Interviewer: We are discussing a nanobody against FaeA-like protein from Enterobacterales. Here are the two sequences.
Target: MTLHSSPVHTSQYPLYCDILITLRTLIPRQSKGQIIPPQDVWVTTRQISDAHDISIYKARLLLLDLVKLGLVIVSDGPVNNSLRWYPRQD
Starting nanobody: QVQLQESGGGLVQAGGSLRLSCAASGQTFNIAVMGWFRQAPGKEREFVALIFQDDGTTYYADSVQGRFTISRDNAETTVYLQMNSLKPEDTAVYYCAAFQFPGGGPGSSELYWGQGTQVTVSS

Co-folded model of the target and the binder:
Amino acid sequence: MTLHSSPVHTSQYPLYCDILITLRTLIPRQSKGQIIPPQDVWVTTRQISDAHDISIYKARLLLLDLVKLGLVIVSDGPVNNSLRWYPRQD
Amino acid sequence: QVQLQESGGGLVQAGGSLRLSCAASGQTFNIAVMGWFRQAPGKEREFVALIFQDDGTTYYADSVQGRFTISRDNAETTVYLQMNSLKPEDTAVYYCAAFQFPGGGPGSSELYWGQGTQVTVSS
Repeated sequence: MTLHSSPVHTSQYPLYCDILITLRTLIPRQSKGQIIPPQDVWVTTRQISDAHDISIYKARLLLLDLVKLGLVIVSDGPVNNSLRWYPRQD
Repeated sequence: QVQLQESGGGLVQAGGSLRLSCAASGQTFNIAVMGWFRQAPGKEREFVALIFQDDGTTYYADSVQGRFTISRDNAETTVYLQMNSLKPEDTAVYYCAAFQFPGGGPGSSELYWGQGTQVTVSS
């Protein structure tokens, strides 16, 4: 087995899917054809950290990995002093 | 335990199409997500597509959006990847993945991988 220092690591995919499920649970289900809700109701890093019992730092890194994978979008900057996260919809 | 068997790989010219299949067997209850990843030589395994088994919601990597379609059969034990407008950069071993909740909440999931199927796109 070879460990890589790259930002996305396959050993983390179980946790990636767990986080994606949590994001979908925390965001109210949208009606068909609805636009993405305002960023102030998106999920905070703290909410993910708490839900998965991981550090804020680890939660942020995993969420950034999910953005790199195209599964999550991040707010246009801090909203009330925190970045916000939303599960990307097709 | 879940076993995943991919099929449908092969050699195809650029612009062509292939359809991959992945059959799940064994203890397939509570599979929440299935999907496809790929690994080109010398590169990390990367996300291609996912499908959520509860409502059929799909996700795609930007590099394949609009060209690839993930779908599932009625029994939800087989998933497919329809790959259209193939490019040489799509050349990789494609792996099926299944993400299963064994009855706990978040953080208790298991990830299963298939053996992989080779897709080679020639120019």
Everything said here about structure or binding is computed by a prediction model; no assay has measured any of it.

Interviewer: Step one is p.Val33Pro + p.Phe101Arg, counting residues sequentially along each chain. Val33 is in CDR1 and Phe101 in CDR3, but the starting design has no reliable modelled placement, so neither has a contact to report. Does the variant retain, exceed or fall short of the starting design's predicted binding?

Designer: It is predicted to exceed it, so it becomes the reference. Pro33 now rests against the target's Cys17. Arg101 forms a salt bridge with the target's Asp18, lies against Ile21 and hydrogen-bonds to Thr22. Pairing a positive charge with Asp18 probably helps, though the two replacements are not separated.

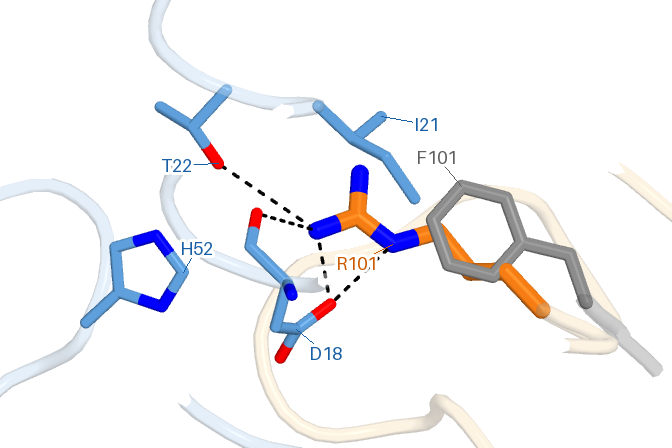
Binder replacement p.Phe101Arg, with the old side chain gray, the new one orange, and target residues Asp18, Ile21, Thr22 and His52 blue. Each close-up shows one of several predicted models, with close polar atoms joined by dashes; the discussion ignores those that don't recur across predictions.

Interviewer: Next is p.Phe52Tyr + p.Asp55His, both in CDR2. In the reference, Phe52 lies against the target's Leu20, Ile21 and Arg24, while Asp55 forms a salt bridge with Arg24. In predicted binding, is this an improvement or a regression?

Designer: A large regression, by the prediction, so the reference stands. The model no longer places the binder reliably, and neither new residue has a dependable contact. Histidine cannot supply aspartate's negative charge to Arg24, which may contribute, but the pair leaves the blame unassigned.

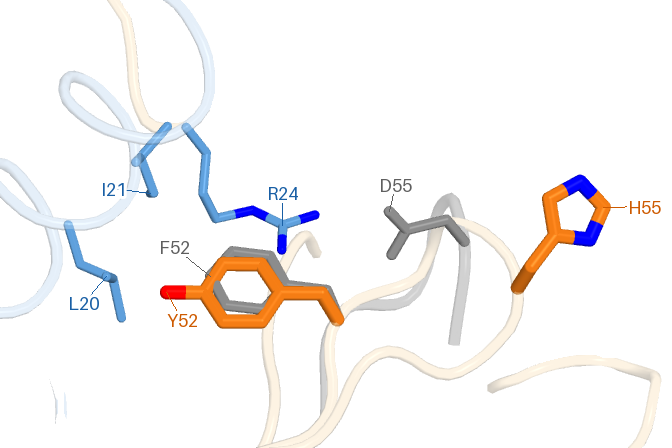
Binder replacements p.Phe52Tyr + p.Asp55His, shown near target residues Leu20, Ile21 and Arg24.

Interviewer: Now p.Tyr112Met, near the end of CDR3. Tyr112 has no lasting contact with the target. Is the replacement likely to make the binder stickier?

Designer: No, predicted stickiness is about unchanged, and the reference is kept. Met112 has no lasting target contact either. A side chain that does not meet the target probably has little direct influence on binding.

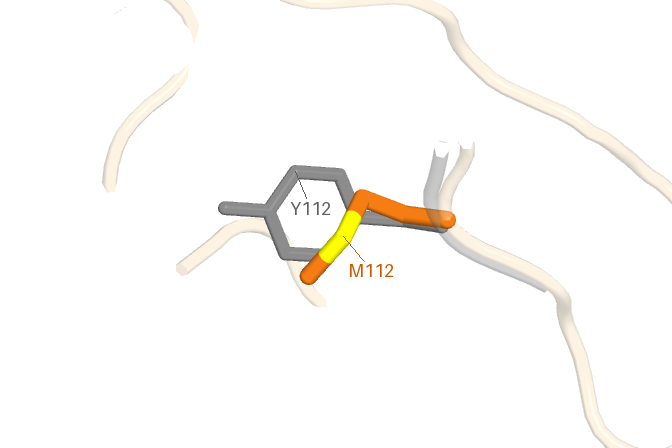
Binder replacement p.Tyr112Met, with no target residue close enough to be drawn.

Interviewer: The following step is p.Gly103Pro + p.Ser108Arg, both in CDR3. Gly103 makes no lasting contact, and Ser108 only grazes the target's Asp18. In short, what is the expected effect on binding?

Designer: It is expected to enhance binding, and this variant becomes the reference. The modelled pose shifts. Arg108 reaches the target's Pro14 and Leu15 and forms a salt bridge with Asp18, whereas Pro103 still touches nothing consistently. Arginine's length and charge plausibly suit this acidic spot, but proline's share remains unknown.

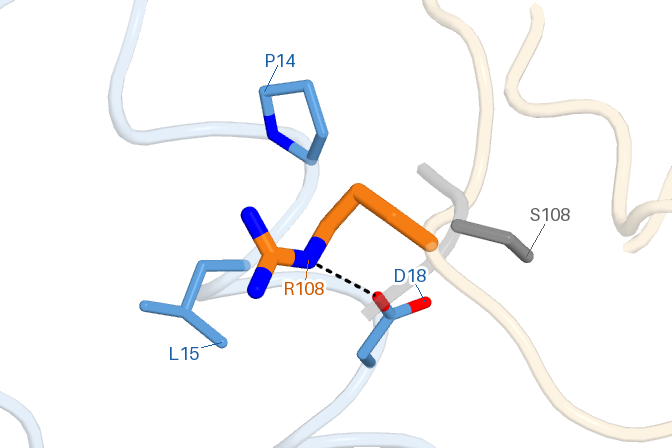
Binder replacement p.Ser108Arg, shown with target residues Pro14, Leu15 and Asp18.

Interviewer: I'm worried that p.Gln53Trp, in CDR2, might wreck binding. Gln53 has no lasting target contact. Should I be?

Designer: No, the prediction leaves binding about where it was, and the reference does not change. Trp53 finds no lasting contact, although the binder's Thr57 now rests on the target's Gln89. Even a large aromatic ring probably adds little where it does not meet the target.

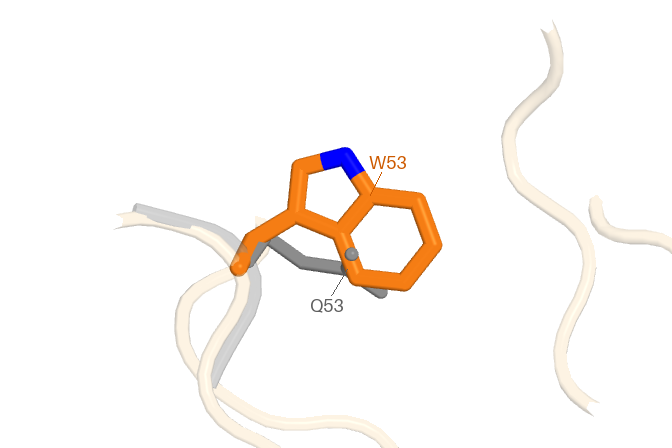
Binder replacement p.Gln53Trp, with no target residue close enough to be drawn.

Interviewer: Consider p.Tyr59Phe + p.Phe99Leu. Tyr59, in CDR2, contacts the target's Leu20, Leu71, Pro87 and Arg88. Phe99, in CDR3, contacts Tyr13, Pro14 and Cys17. Is predicted binding higher or lower afterwards?

Designer: Much lower, so the reference remains. Phe59 loses Leu20 but keeps the other three contacts; Leu99 loses Tyr13 but keeps Pro14 and Cys17. Elsewhere, Phe52 loses Leu20, Arg108 loses Pro14, and Ser109's backbone loses a hydrogen bond to Asp18. Losing Tyr59's hydroxyl and Phe99's aromatic ring may both matter, but this step cannot divide the cost.

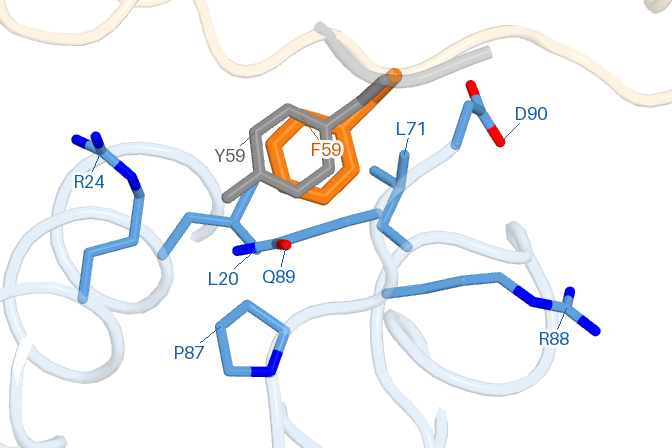
Binder replacement p.Tyr59Phe, shown with target residues Leu20, Arg24, Leu71, Pro87, Arg88, Gln89 and Asp90.

Interviewer: Next, p.Arg101Leu in CDR3. Arg101 has its salt bridge with the target's Asp18 and also lies against Ile21. Does the variant retain, exceed or fall short of the reference's binding?

Designer: It is predicted roughly to retain it, and the reference is not replaced. Leu101 keeps Ile21 but gives up the salt bridge. In exchange, Thr57 meets the target's Gln89, Thr58 gains a backbone-to-backbone hydrogen bond with Asp90, and Ser109's side chain hydrogen-bonds to Pro14's backbone. Those gains may offset the lost charge pairing.

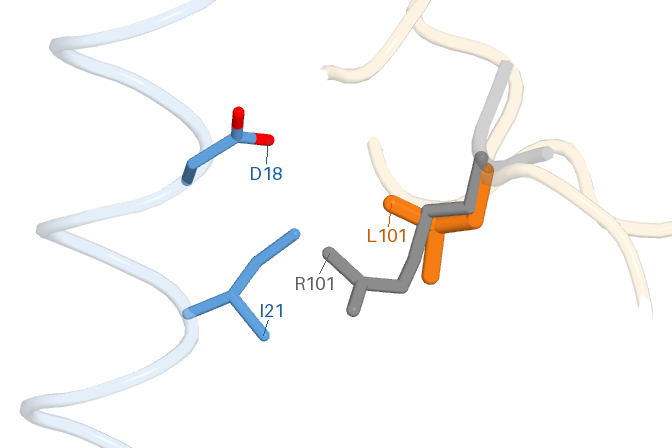
Binder replacement p.Arg101Leu, shown with target residues Asp18 and Ile21.

Interviewer: Then comes p.Ser109Asp, also in CDR3. Ser109 hydrogen-bonds to the target's Asp18 through both its backbone and its side chain. An improvement or a regression?

Designer: A large predicted regression; the reference holds. Asp109 still lies against Asp18, but without those hydrogen bonds. Thr57 and Tyr59 gain contacts with the target's Arg24, while Arg101 loses Ile21. The likely problem is repulsion between two negative charges, and here the replacement stands alone.

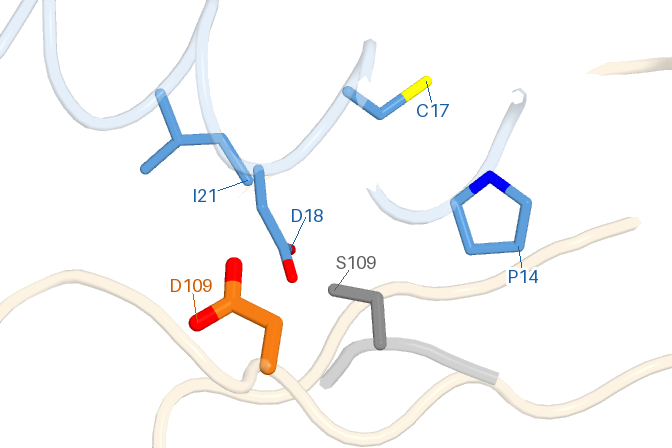
Binder replacement p.Ser109Asp, shown with target residues Pro14, Cys17, Asp18 and Ile21.

Interviewer: What about p.Tyr59Gln + p.Ser109Trp? Tyr59 lies against the target's Leu20, Leu71, Pro87 and Arg88; Ser109 has its two hydrogen bonds to Asp18. Is the binder likely to become stickier?

Designer: No, it is predicted to be far less sticky, and the reference is retained. The modelled placement becomes unreliable, leaving no dependable contact at either position. Glutamine lacks tyrosine's aromatic ring, and tryptophan is much bulkier than serine; either change could be harmful.

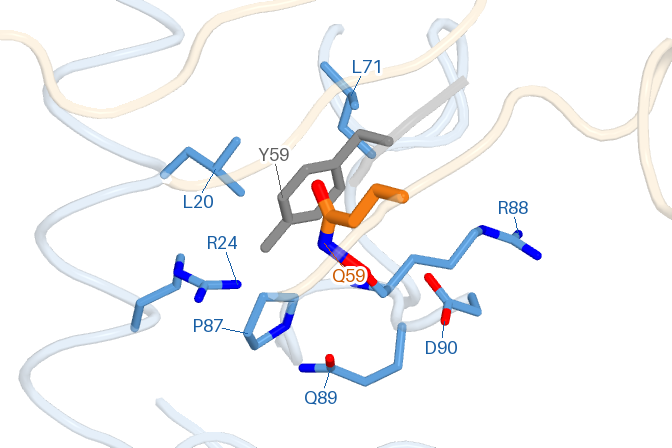
Binder replacement p.Tyr59Gln, shown with target residues Leu20, Arg24, Leu71, Pro87, Arg88, Gln89 and Asp90.

Interviewer: Now p.Pro33Leu in CDR1, where Pro33 rests against the target's Cys17. Briefly, what is the expected effect on binding?

Designer: It is expected to diminish binding, so Pro33 stays in the reference. Leu33 still touches Cys17, and Tyr59's side chain gains a hydrogen bond to Arg88's backbone. Arg108, however, loses Pro14. These contacts do not clearly explain the decline.

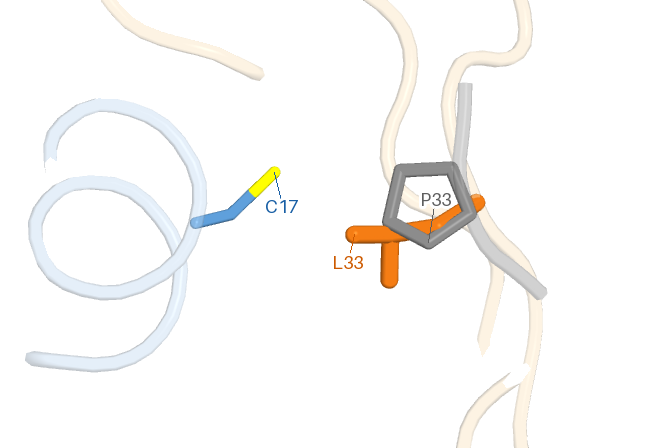
Binder replacement p.Pro33Leu, shown with target residue Cys17.

Interviewer: I'm worried about p.Gly107His + p.Ser109Arg in CDR3. Gly107 just brushes the target's Asp18, and Ser109 hydrogen-bonds to it twice. Might this wreck binding?

Designer: Binding is predicted to worsen, though not among the largest drops, and the reference is unchanged. His107 has no lasting contact. Arg109 forms a salt bridge with Asp18 and meets Ile21, and Thr58 gains a hydrogen bond to Asp90. But Arg101 loses Ile21 and Arg108 loses Pro14. Another bulky arginine may crowd those already there, though histidine could also contribute.

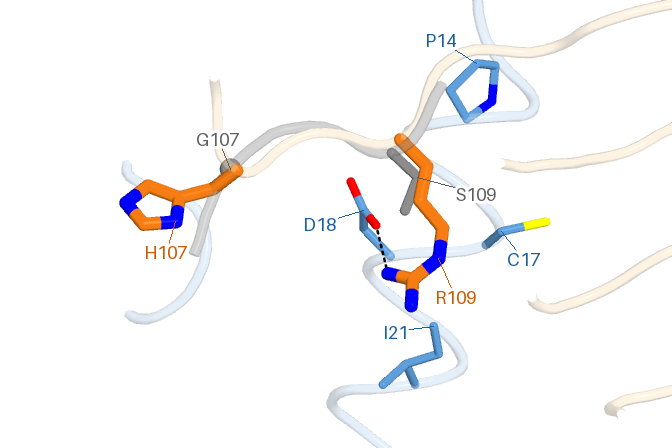
Binder replacements p.Gly107His + p.Ser109Arg, shown with target residues Pro14, Cys17, Asp18 and Ile21.

Interviewer: The next pair is p.Phe52Trp + p.Thr57Asp in CDR2. Phe52 touches the target's Leu20, Ile21 and Arg24; Thr57 only skims Arg24 and Gln89. Is predicted binding higher or lower?

Designer: Much lower, leaving the reference in place. Trp52 keeps all three of phenylalanine's contacts, and Asp57 even forms a salt bridge with Arg24. Tyr59 loses Leu20. That one loss does not obviously explain so large a fall.

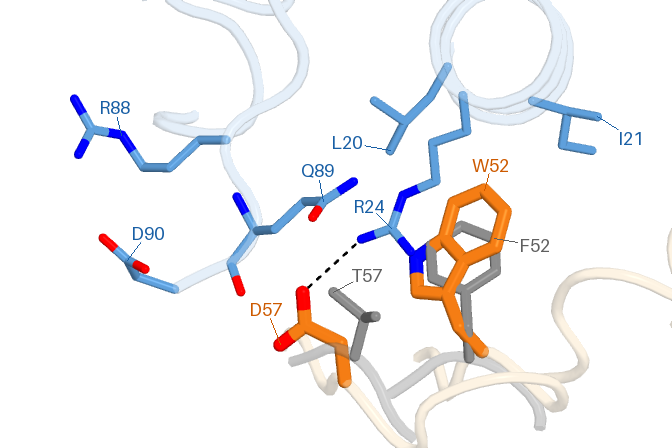
Binder replacements p.Phe52Trp + p.Thr57Asp, shown with target residues Leu20, Ile21, Arg24, Arg88, Gln89 and Asp90.

Interviewer: Consider p.Arg108Lys + p.Ser109Asn. Arg108 contacts the target's Pro14 and Leu15 and has a salt bridge with Asp18; Ser109 hydrogen-bonds twice to Asp18. Does this retain, exceed or fall short of the reference?

Designer: It is predicted to fall far short, so neither replacement is adopted. The pose shifts: Lys108 merely skims the target's Ala51, while Asn109 keeps one hydrogen bond to Asp18 and meets Ile21. Glu44 gains hydrogen bonds to Thr10 and Ser11's backbone, but Pro33 trades Cys17 for Ile21, Phe47 loses Leu71, and Asp62 loses its salt bridge with Arg88. Lysine's positive charge alone evidently does not preserve arginine's contacts in this pairing.

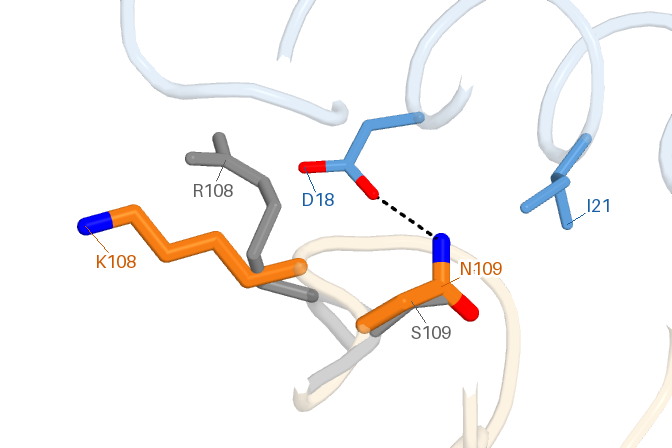
Binder replacements p.Arg108Lys + p.Ser109Asn, shown with target residues Asp18 and Ile21.

Interviewer: Now p.Thr57Ala by itself, in CDR2. Thr57 only skims the target's Arg24 and Gln89. An improvement or a regression?

Designer: An improvement, by the prediction, and it becomes the reference. Ala57 settles against Gln89, Tyr59 also reaches Gln89, and Thr58 gains a backbone-to-backbone hydrogen bond with Asp90. A smaller, nonpolar side chain may fit more comfortably here.

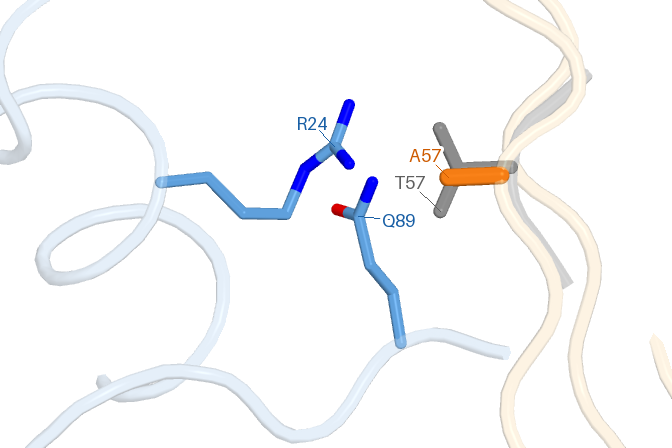
Binder replacement p.Thr57Ala, shown with target residues Arg24 and Gln89.

Interviewer: From there, p.Leu50Arg + p.Thr58Ile, both in CDR2. Leu50 lightly touches the target's Leu20 and Leu71, and Thr58 has its backbone hydrogen bond with Asp90. Is the binder likely to be stickier?

Designer: No, it is predicted to be far less sticky, and the reference stays put. Neither new residue has a dependable modelled contact. Putting a charge beside two leucines is a plausible fault, but isoleucine's effect cannot be ruled out.

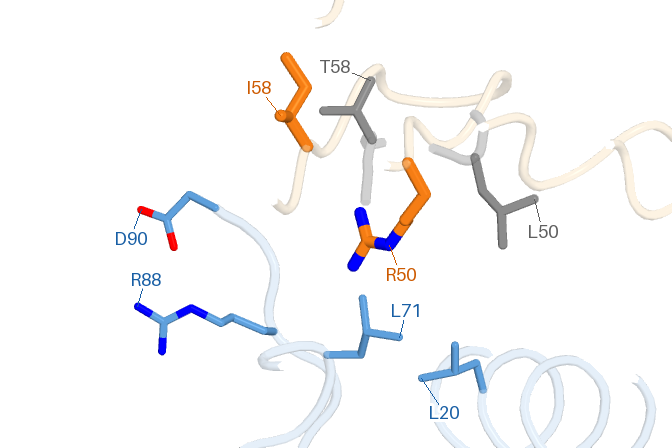
Binder replacements p.Leu50Arg + p.Thr58Ile, shown with target residues Leu20, Leu71, Arg88 and Asp90.

Interviewer: Next is p.Tyr59Arg + p.Leu111Thr. Tyr59 now contacts the target's Leu20, Leu71, Pro87, Arg88 and Gln89 and hydrogen-bonds to Arg24. Leu111, in CDR3, lies against Pro14. What effect is expected on binding?

Designer: A large loss is expected, so the reference is kept. The model has no reliable placement for either new residue. Arg59 would bring positive charge towards Arg24 and Arg88, a likely liability, while Thr111 is less greasy than leucine; their effects remain entangled.

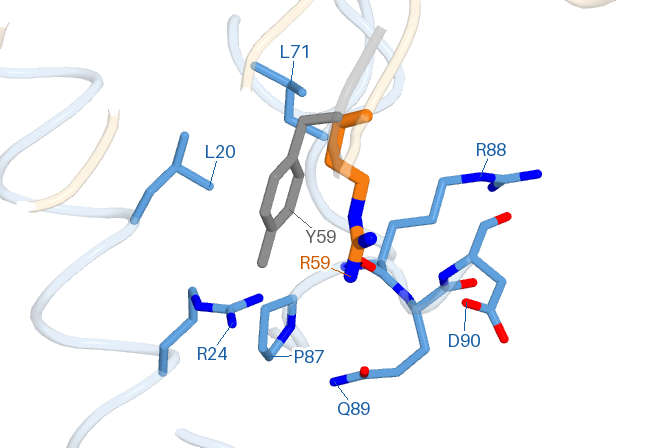
Binder replacement p.Tyr59Arg, shown with target residues Leu20, Arg24, Leu71, Pro87, Arg88, Gln89 and Asp90.

Interviewer: I'm worried about p.Phe52Val + p.Tyr59Val. Phe52 covers the target's Leu20, Ile21 and Arg24, and Tyr59 has the broad set of contacts just described. Should I be?

Designer: Yes, binding is predicted to worsen greatly, and the reference survives. Both positions lose their dependable contacts. Valine is smaller and has no aromatic ring, so it probably cannot cover the same surface, though the two losses are not isolated.

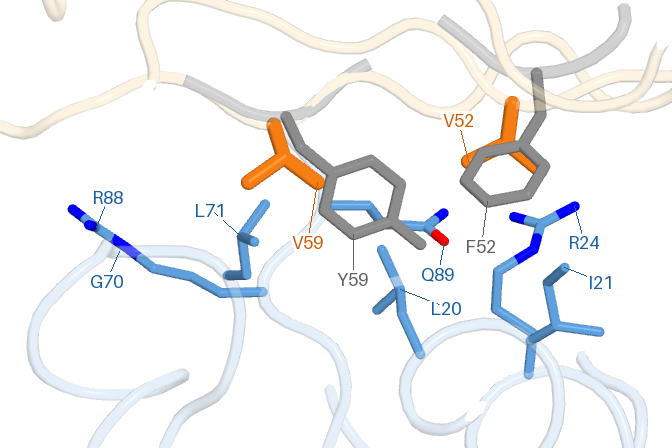
Binder replacements p.Phe52Val + p.Tyr59Val, shown with target residues Leu20, Ile21, Arg24, Gly70, Leu71, Arg88 and Gln89.

Interviewer: And p.Phe99Val + p.Ser109His in CDR3? Phe99 touches the target's Tyr13, Pro14 and Cys17; Ser109 hydrogen-bonds twice to Asp18. Is predicted binding higher or lower?

Designer: Much lower, so the reference is unchanged. Val99 keeps only Cys17. His109 retains one hydrogen bond to Asp18 and also lies against it and Ile21. Meanwhile, Glu44 loses Pro7, Arg101 loses its salt bridge with Asp18, and Arg108 loses Pro14. Valine's smaller size probably explains the lost contacts at position 99, but not necessarily the whole decline.

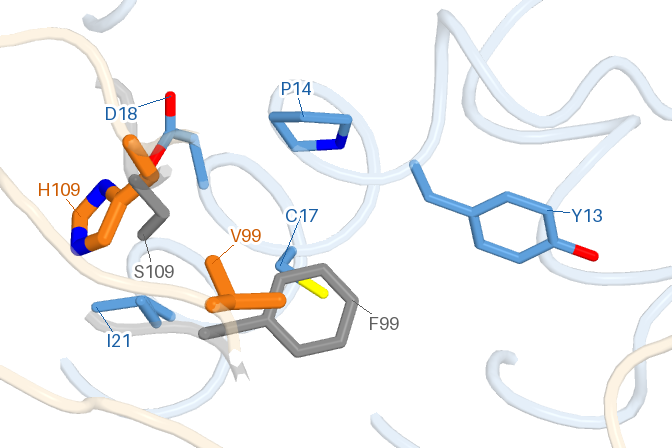
Binder replacements p.Phe99Val + p.Ser109His, shown with target residues Tyr13, Pro14, Cys17, Asp18 and Ile21.

Interviewer: Which design is the overall best?

Designer: The one reached with p.Thr57Ala. It also carries Pro33, Arg101, Pro103 and Arg108, and is predicted to bind far better than the start, with a confidently modelled interface.
Best design: QVQLQESGGGLVQAGGSLRLSCAASGQTFNIAPMGWFRQAPGKEREFVALIFQDDGATYYADSVQGRFTISRDNAETTVYLQMNSLKPEDTAVYYCAAFQRPPGGPGRSELYWGQGTQVTVSS

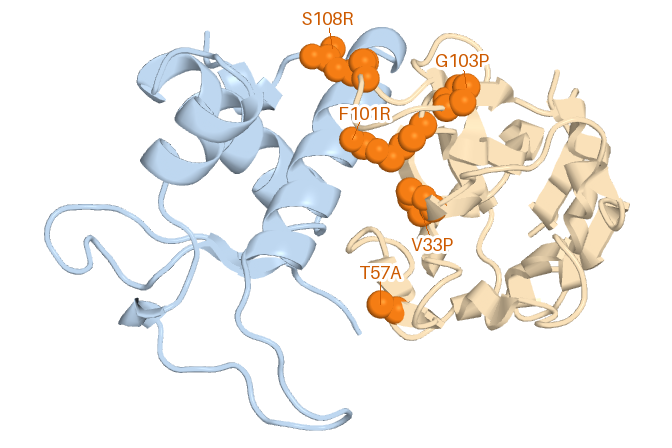
The whole final complex, with the target pale blue, the binder pale orange, and the side chains that differ from the start shown as orange spheres.

Interviewer: What, then, does this target want from a binder?

Designer: The predictions favor aromatic side chains at binder positions 52, 59 and 99, against the target's greasy patches. Phe52 and Tyr59 cover the area around Leu20, and Phe99 covers Tyr13, Pro14 and Cys17. Every replacement tried at these positions is predicted to cost a lot, but always alongside another, so the individual costs are uncertain. Even aromatic swaps at 52 and 59 fare badly in those pairs.

Charge should be matched. Asp54 and Asp55 face the target's Arg24, and Asp62 faces Arg88, so negative side chains suit those positions. Near the target's Asp18, Arg108 looks useful, but Arg101 seems dispensable, since leucine alone performs about as well. Position 109 favors a small, hydrogen-bonding serine: aspartate alone is strongly disfavored, and larger replacements fare worse in their pairs.

Proline is preferred to leucine at 33, and alanine to threonine at 57. Leu50 and Leu111 offer greasy contacts worth preserving, though their replacements were tested only in pairs. Positions 53 and 112 tolerate the single changes tried and offer little obvious leverage. Above all, avoid negative charge at 109, and be wary of positive charge at 59 and of trimming the aromatic residues.